# Fitting a nanobody to a Hyphomicrobiales phage protein

How does a binder cover greasy side chains without stranding the charged ones beside them? That is the problem at this site on a phage protein from Hyphomicrobiales, where helices and loops place aromatic rings, leucine and proline among glutamates and arginines. The binder is a nanobody (VHH). Every structure here, and every verdict on binding, comes from computation rather than measurement.

Target sequence: MIEVQRVGEGDPLDFEVVVREGESETRHRVTMSDVKSKQLTAGKHTPERCLEAAFRFLLDREPKESILARFDMSVISRYFPEFEQELPRYLSRL

Starting nanobody: QVQLVEYGGGSVQAGGYLRLSCVASGSTSSIYLTGWYRQAPGKERELVASIFSSGYIYYADSVKGRFTISRDNAKNTVYLQMNSLKPEDTAVYYCAAVTRSDYDTDYWGQGTQVTVSS

The predicted pose of the binder on its target:
């Protein structure tokens, strides 16, 4: 289960993401510019849906404990080159 | 605070194989991922393969099925086994690492030349 909560109002947008698996959970602080959110979703999804989809992408590749505790959204495409190509698949499953 | 040194470059005929090593020192327990990049003359540097601390592995399409990345944590070493080499694999190969504490900064080795002759 992935929960996304906006925790700030500026640019970049600021979120806390909680990932729960059974009795354990991890918390992540993620920033994302409004421009980057629109680029990633082609303007068709909220930043919150974008982050949920991004975390589903990450969880297919690494356990929640390995996901960085604090990062900017742009980091994902730098380290996972397939991210932007794959993200629409994850957005369609929300 | 991570230093990287590449080993294993050299010349080989097409169809041959080489194994590259990337030896890390310093704050190696903080490494989040290590990647192999290559740069041929007149081309931009490209990511070839990477291995994450979680064990997740990425390969570029141009090397899938021919190259294998692996890690030996006891030796702080990441390997790139390159099989079925082609002339287009000729490049300087670099390893790079990213740490969890400084995800915006890449640490780079000096590079090792790989030359594949037809």
């Amino acid at each position: 289960m992935i929960e996304v909560q906006r925790v700030g109002e500026g640019d970049p947008l600021d979120f806390e993401v909680v990932v729960r698996e059974g009795e354990s959970e991890t918390r992540h602080r993620v920033t994302m510019s409004d421009v980057k959110s629109k680029q990633l979703t082609a303007g068709k999804h909220t930043p919150e849906r974008c982050l949920e989809a991004a975390f589903r992408f990450l969880l297919d590749r690494e356990p929640k404990e390995s996901i960085l505790a604090r990062f900017d959204m742009s980091v994902i495409s730098r380290y996972f080159p397939e991210f932007e190509q794959e993200l629409p698949r994850y957005l369609s499953r929300l | 605070q991570v230093q990287l040194v590449e080993y294993g470059g050299g010349s080989v005929q097409a169809g041959g194989y080489l194994r590259l090593s990337c030896v890390a020192s310093g704050s190696t327990s903080s490494i989040y991922l290590t990647g192999w990049y290559r740069q041929a003359p007149g081309k931009e540097r490209e990511l070839v393969a990477s291995i994450f601390s979680s064990g997740y592995i990425y390969y570029a399409d141009s090397v899938k099925g021919r190259f294998t990345i692996s890690r030996d944590n006891a030796k702080n070493t990441v390997y790139l086994q390159m099989n079925s080499l082609k002339p287009e694999d000729t490049a300087v190969y670099y390893c790079a690492a990213v740490t969890r504490s400084d995800y915006d900064t890449d640490y780079w080795g000096q590079g090792t030349q790989v030359t594949v002759s037809s």

Residues are numbered sequentially along each chain, not by an antibody scheme. Every swap is in the nanobody, and each variant is compared with the reference, the best design so far.

## 1. What does F52I/Y56S/Y58R do to the starting design?

All three swaps replace CDR2 rings. Phe52 rests on the target's Tyr79 and Phe80, Tyr56 lies against its Arg61 and Phe80 and hydrogen-bonds to its Glu82, and Tyr58 covers its Pro81.

Computed binding goes down sharply, and the start remains the reference. No reliable pose emerges. Losing so much aromatic surface is a plausible cause, though no single swap can be blamed.

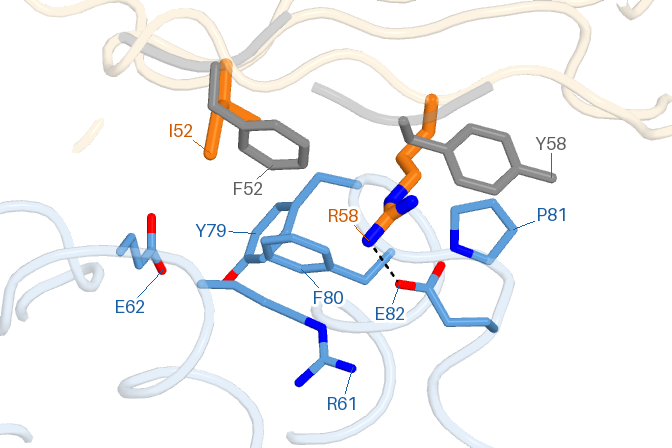
Y58R and F52I near the target's Arg61, Tyr79, Phe80, Pro81 and Glu82, with old side chains gray, new ones orange and target residues blue. Throughout, dashed lines are the polar contacts of just the one model drawn; the text goes by what most predictions agree on, which may be fewer bonds.

## 2. How does S101T/T105N compare?

Ser101 and Thr105 are in CDR3, and neither keeps a steady contact with the target.

Predicted binding is essentially unchanged, so the reference stays. The replacements make no lasting contact either, which probably explains why these mild polar swaps matter so little.

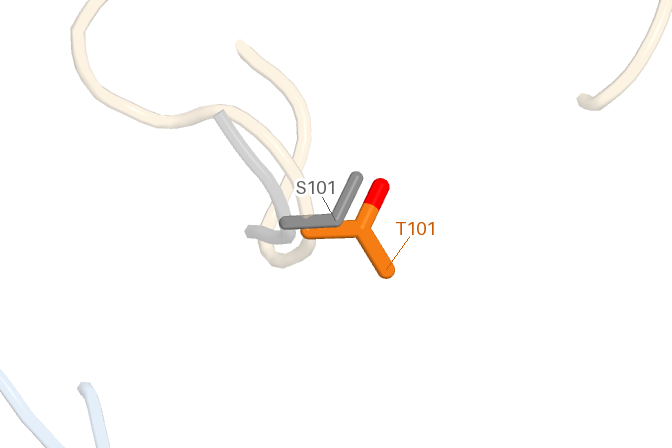
S101T, with no target residue close enough to be drawn.

## 3. What comes of F52N/S54K/V98Y?

In CDR2, Phe52 touches the target's Tyr79 and Phe80, and Ser54 its Glu62. Val98 in CDR3 also meets the target's Tyr79.

This variant is a far poorer predicted binder and is dropped. Its placement on the target is uncertain. Asparagine gives up a hydrophobic ring, while lysine and tyrosine add bulk that may not fit, but these effects cannot be separated.

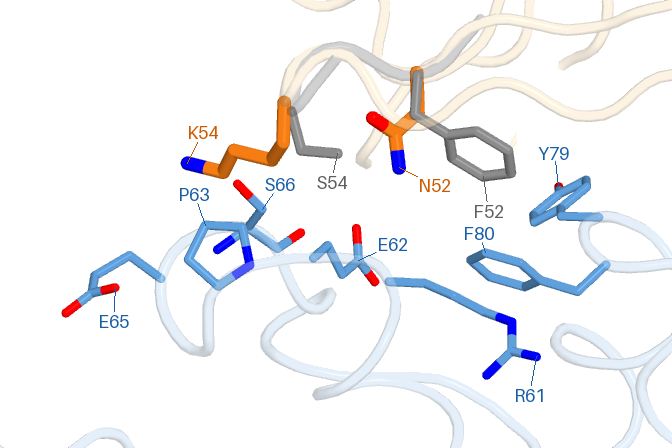
S54K and F52N laid onto the earlier design's pose, near the target's Arg61, Glu62, Tyr79 and Phe80.

## 4. Where does F52Y/Y103R lead?

Phe52 gains a hydroxyl beside the target's Tyr79 and Phe80. CDR3 loses Tyr103, which lies on the target's Leu68, Phe71 and Val75 and hydrogen-bonds through its own backbone to Tyr79.

The modelled interface improves, and this variant becomes the reference. The pose shifts: Tyr52 now meets the target's Arg61, Phe80 and Glu82, hydrogen-bonding to the last, while Arg103 leans on its Tyr79. The binder's Leu33 moves from Tyr79 to Pro81, and its Ser54 bonds to the target's Arg61 backbone. A ring with a polar tip seems suited to this mixed patch, although the two swaps share the credit.

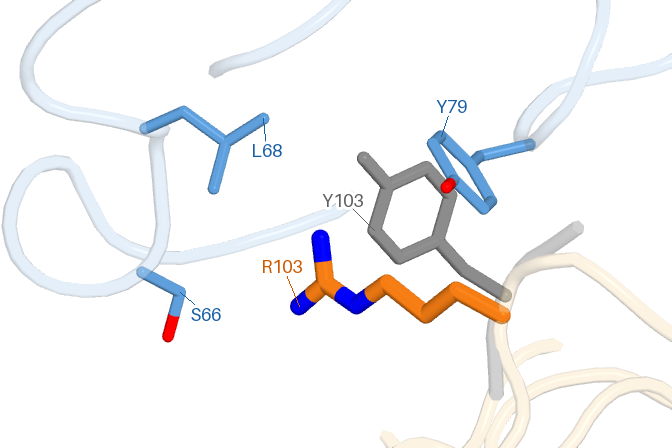
Y103R near the target's Ser66, Leu68 and Tyr79, with the old binder laid onto the new pose.

## 5. What is the effect of Y32L?

Tyr32 in CDR1 hydrogen-bonds to the target's Glu62 and sits against its Phe80.

Computed binding goes up, and Leu32 is carried forward. The leucine only grazes the target's Glu62, Tyr79 and Phe80, but the binder's Val98 regains contact with Tyr79. Removing the tyrosine may let the loops settle better, outweighing the lost hydrogen bond.

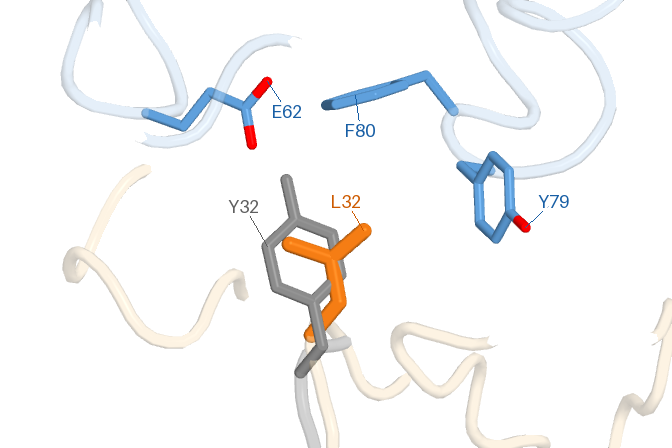
Y32L beside the target's Glu62, Tyr79 and Phe80.

## 6. What follows from V98A?

This swap trims two methyl groups from the CDR3 valine that presses on the target's Tyr79.

Predicted binding is greatly reduced, so Val98 stays. Alanine holds no steady contact, and although the binder's Arg103 meets Tyr79, that does not compensate. Valine's branched side chain probably fills a space that alanine leaves empty.

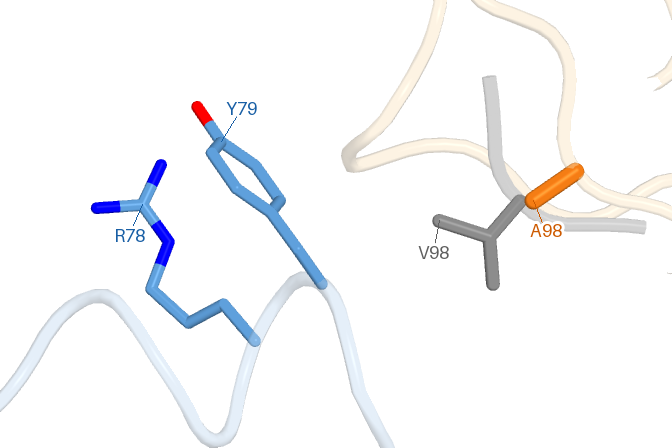
V98A next to the target's Arg78 and Tyr79.

## 7. How does Y58K/D104Q fare?

Tyr58 in CDR2 now lies along the target's Glu82 and Glu86 and hydrogen-bonds to its Gln85. Asp104 in CDR3 has no regular partner in this pose.

The variant is expected to be a much weaker binder and is set aside. It has no dependable pose. Lysine might seem a match for two glutamates, but a flexible chain may be a poor substitute for a flat ring. The swap at 104 could also contribute.

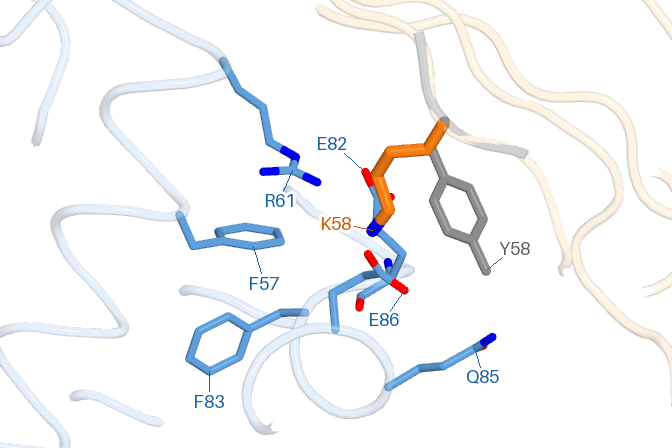
Y58K laid onto the earlier design's pose, near the target's Arg61, Glu82, Gln85 and Glu86.

## 8. What happens with L33Y?

Leu33 in CDR1, which rests on the target's Pro81, becomes a larger, more polar residue.

The modelled interface deteriorates badly, and leucine is retained. Tyr33 still touches Pro81 and adds a hydrogen bond to the target's Tyr79 backbone. The binder's Tyr56 bonds to the target's Tyr90, and its Arg103 pairs with Glu62, but its Val98 loses Tyr79. That loss may matter, though the contacts alone do not explain so large a drop.

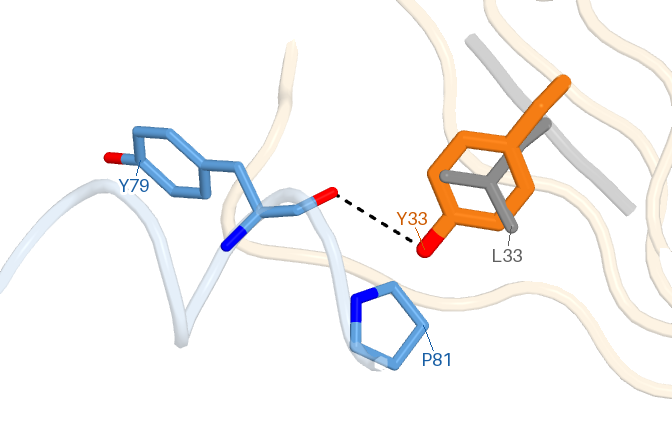
L33Y beside the target's Tyr79 and Pro81.

## 9. What does L33A/R100K bring?

Leu33 covers the target's Pro81, and Arg100 in CDR3 forms a salt bridge with its Glu62.

Computed binding goes down steeply, leaving the reference as it is. The complex cannot be modelled with confidence. Alanine offers less hydrophobic surface, and lysine keeps the charge without arginine's broad hydrogen-bonding head, so either could be responsible.

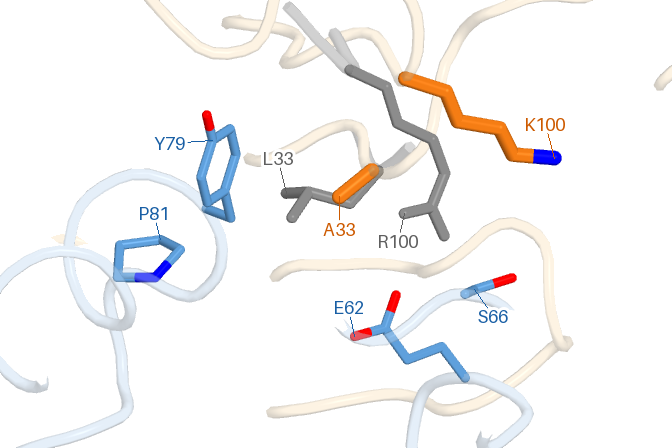
R100K and L33A with the target's Glu62, Ser66, Tyr79 and Pro81.

## 10. How does the design respond to L32F/T99I?

Leu32 only skims the target's Glu62, Tyr79 and Phe80, and Thr99 in CDR3 just brushes its Tyr79.

This is a better predicted binder and the new reference. Phe32 settles against the target's Tyr79 and Phe80, while Ile99 remains marginal. Fuller nonpolar contact at 32 is a likely reason, but isoleucine could also help by shaping CDR3.

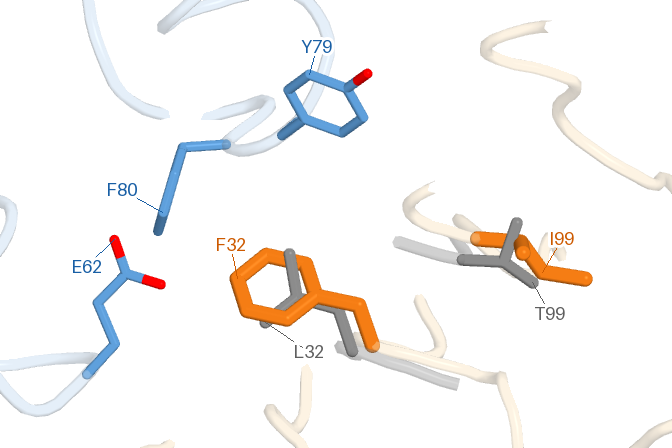
L32F and T99I near the target's Glu62, Tyr79 and Phe80.

## 11. What results from S50T/Y58R?

Both positions are in CDR2. Ser50 lies at the fringe of the target's Glu82, and Tyr58 rests on its Glu82 and Glu86.

Predicted binding is heavily reduced, and neither swap is kept. No convincing pose is found. Once again a positive charge fails to stand in for the ring at 58, though threonine's extra methyl might also crowd the interface.

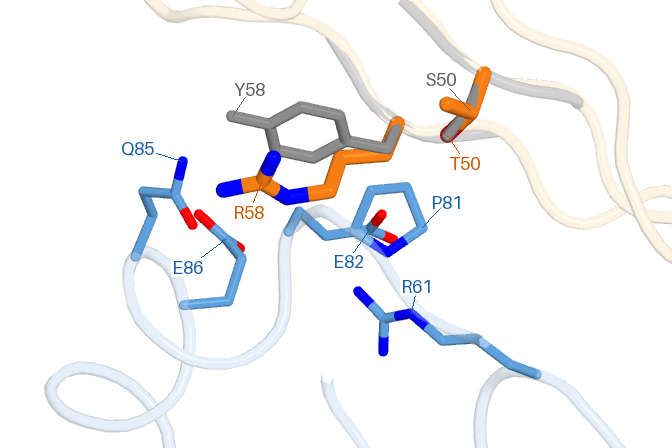
Y58R and S50T laid onto the earlier design's pose, near the target's Pro81, Glu82, Gln85 and Glu86.

## 12. What difference does Y58F make?

This swap removes only the hydroxyl from the ring lying on the target's Glu82 and Glu86.

Computed binding holds about level, and the reference keeps Tyr58. Phenylalanine makes the same two contacts, suggesting that the ring does the work and the hydroxyl is dispensable.

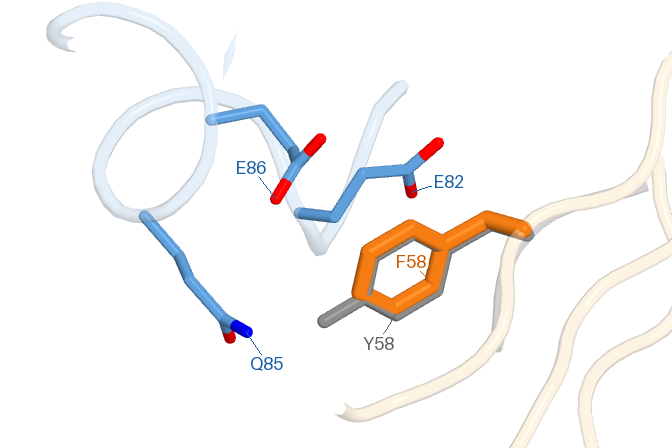
Y58F alongside the target's Glu82, Gln85 and Glu86.

## 13. How does Y52L/Y56R turn out?

Tyr52 touches the target's Arg61 and Phe80 and hydrogen-bonds to its Glu82. Tyr56 lies against the target's Asp60 and Arg61, with a hydrogen bond to the arginine.

A far weaker binder is expected, so both tyrosines stay. The variant finds no clear pose. Leucine cannot bond to the glutamate, and the new arginine may repel the target's Arg61, but neither swap is tested alone.

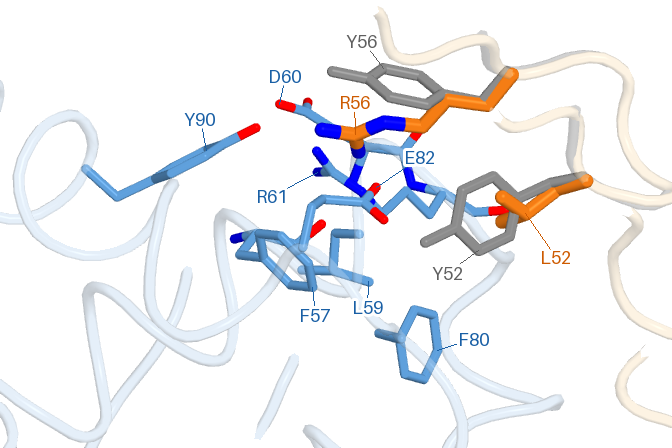
Y56R and Y52L laid onto the earlier design's pose, near the target's Asp60, Arg61, Phe80 and Glu82.

## 14. What about F32Y/Y56D?

Phe32, which contacts the target's Tyr79 and Phe80, returns to tyrosine. Tyr56, next to the target's Asp60 and Arg61, becomes an acid.

Predicted binding is much reduced, and the variant is discarded. With no trustworthy pose, the cause is uncertain. Aspartate removes a ring and may repel the target's Asp60, and tyrosine at 32 has already fared worse than leucine.

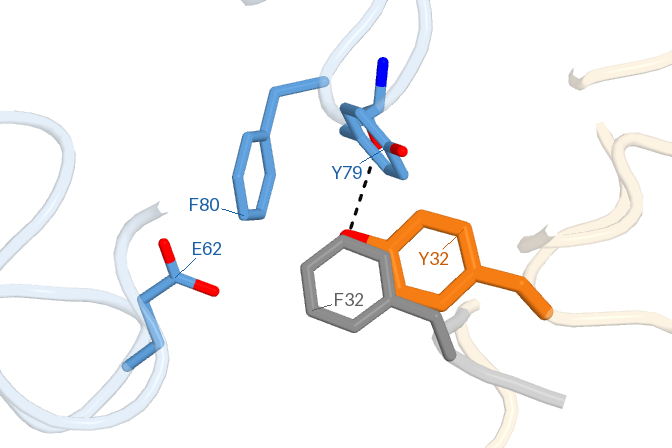
F32Y near the target's Glu62, Tyr79 and Phe80.

## 15. What changes with F32Y/S54D/S101M?

Phe32 lies on the target's Tyr79 and Phe80, Ser54 hydrogen-bonds to its Arg61 backbone, and Ser101 scarcely reaches its Tyr79.

The modelled interface deteriorates severely, and the reference stands. The binding geometry is left unresolved. Aspartate at 54 would sit near the target's Glu62 and might be repelled, though either companion swap could share the blame.

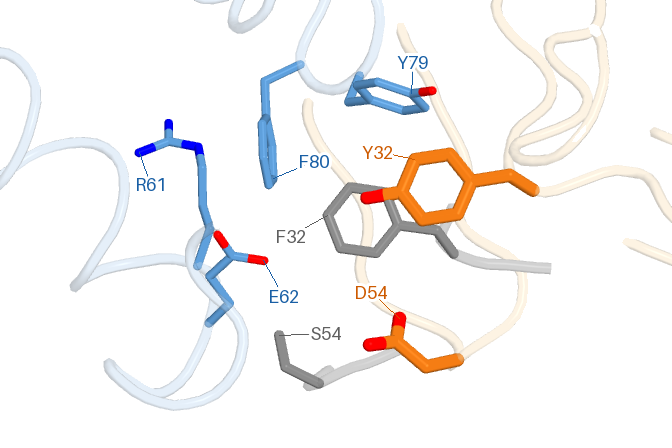
F32Y and S54D with the target's Arg61, Glu62, Tyr79 and Phe80.

## 16. What is the outcome of F32M/D104Y/T105E?

Phe32 contacts the target's Tyr79 and Phe80, whereas Asp104 and Thr105 in CDR3 have no consistent target partners.

Computed binding goes up, and all three swaps are kept. Tyr104 spreads across the target's Leu68, Val75, Tyr79 and Phe80, Met32 retains Phe80, and Glu105 only brushes Tyr79. The binder's Tyr37 reaches the target's Pro81 and its Ser50 bonds to Glu82, while its Asp61 loses a salt bridge to the target's Arg89. Covering the hydrophobic patch with Tyr104 is an attractive explanation, but that swap is not isolated.

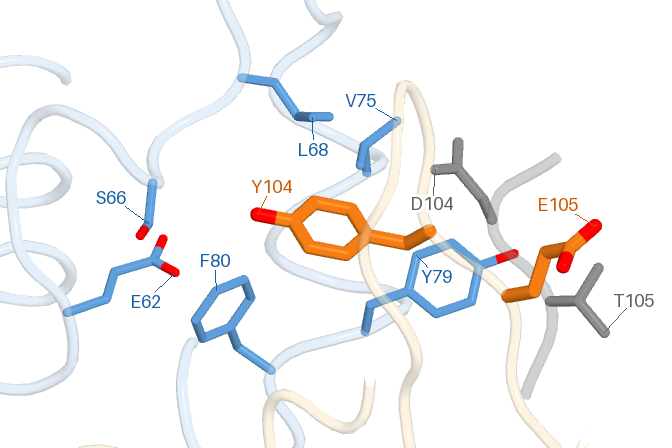
D104Y and T105E near the target's Leu68, Val75, Tyr79 and Phe80, with the old binder laid onto the new pose.

## What does this target want from a binder?

The best design is variant 16, which carries Y32M/F52Y/T99I/Y103R/D104Y/T105E relative to the start. It is a far better predicted binder, with a confidently modelled interface.

Final nanobody: QVQLVEYGGGSVQAGGYLRLSCVASGSTSSIMLTGWYRQAPGKERELVASIYSSGYIYYADSVKGRFTISRDNAKNTVYLQMNSLKPEDTAVYYCAAVIRSDRYEDYWGQGTQVTVSS

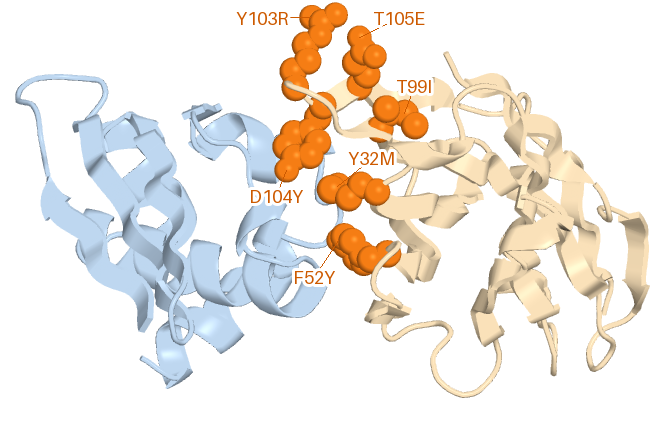
The whole final complex, with the target pale blue, the binder pale orange and side chains that differ from the start as orange spheres.

The predictions favor hydrophobic cover for the target's Tyr79, Phe80 and Pro81. The binder supplies valine at 98, leucine at 33 and a nonpolar residue at 32, while its Tyr104 extends the cover to the target's Leu68 and Val75. Framework residues Tyr37 and Leu47 help enclose the proline.

Along the target's charged stretch, the predictions favor CDR2 rings: tyrosine at 52 between Arg61 and Glu82, tyrosine at 56 against Asp60 and Arg61, and tyrosine or phenylalanine at 58 over Glu82 and Glu86. Polar contacts complete the model. The binder's Ser50 and Ser54 bond to the target's Glu82 and Arg61 backbone, its Arg100 engages Glu62 and Ser66, and its Asp106 pairs with Arg78.

The clearest things to avoid are alanine at 98, tyrosine at 33 and, less severely, tyrosine at 32. Every variant that replaces a CDR2 ring with a non-aromatic residue is also a much poorer predicted binder, even where the new charge looks complementary, although each of those carries other swaps too.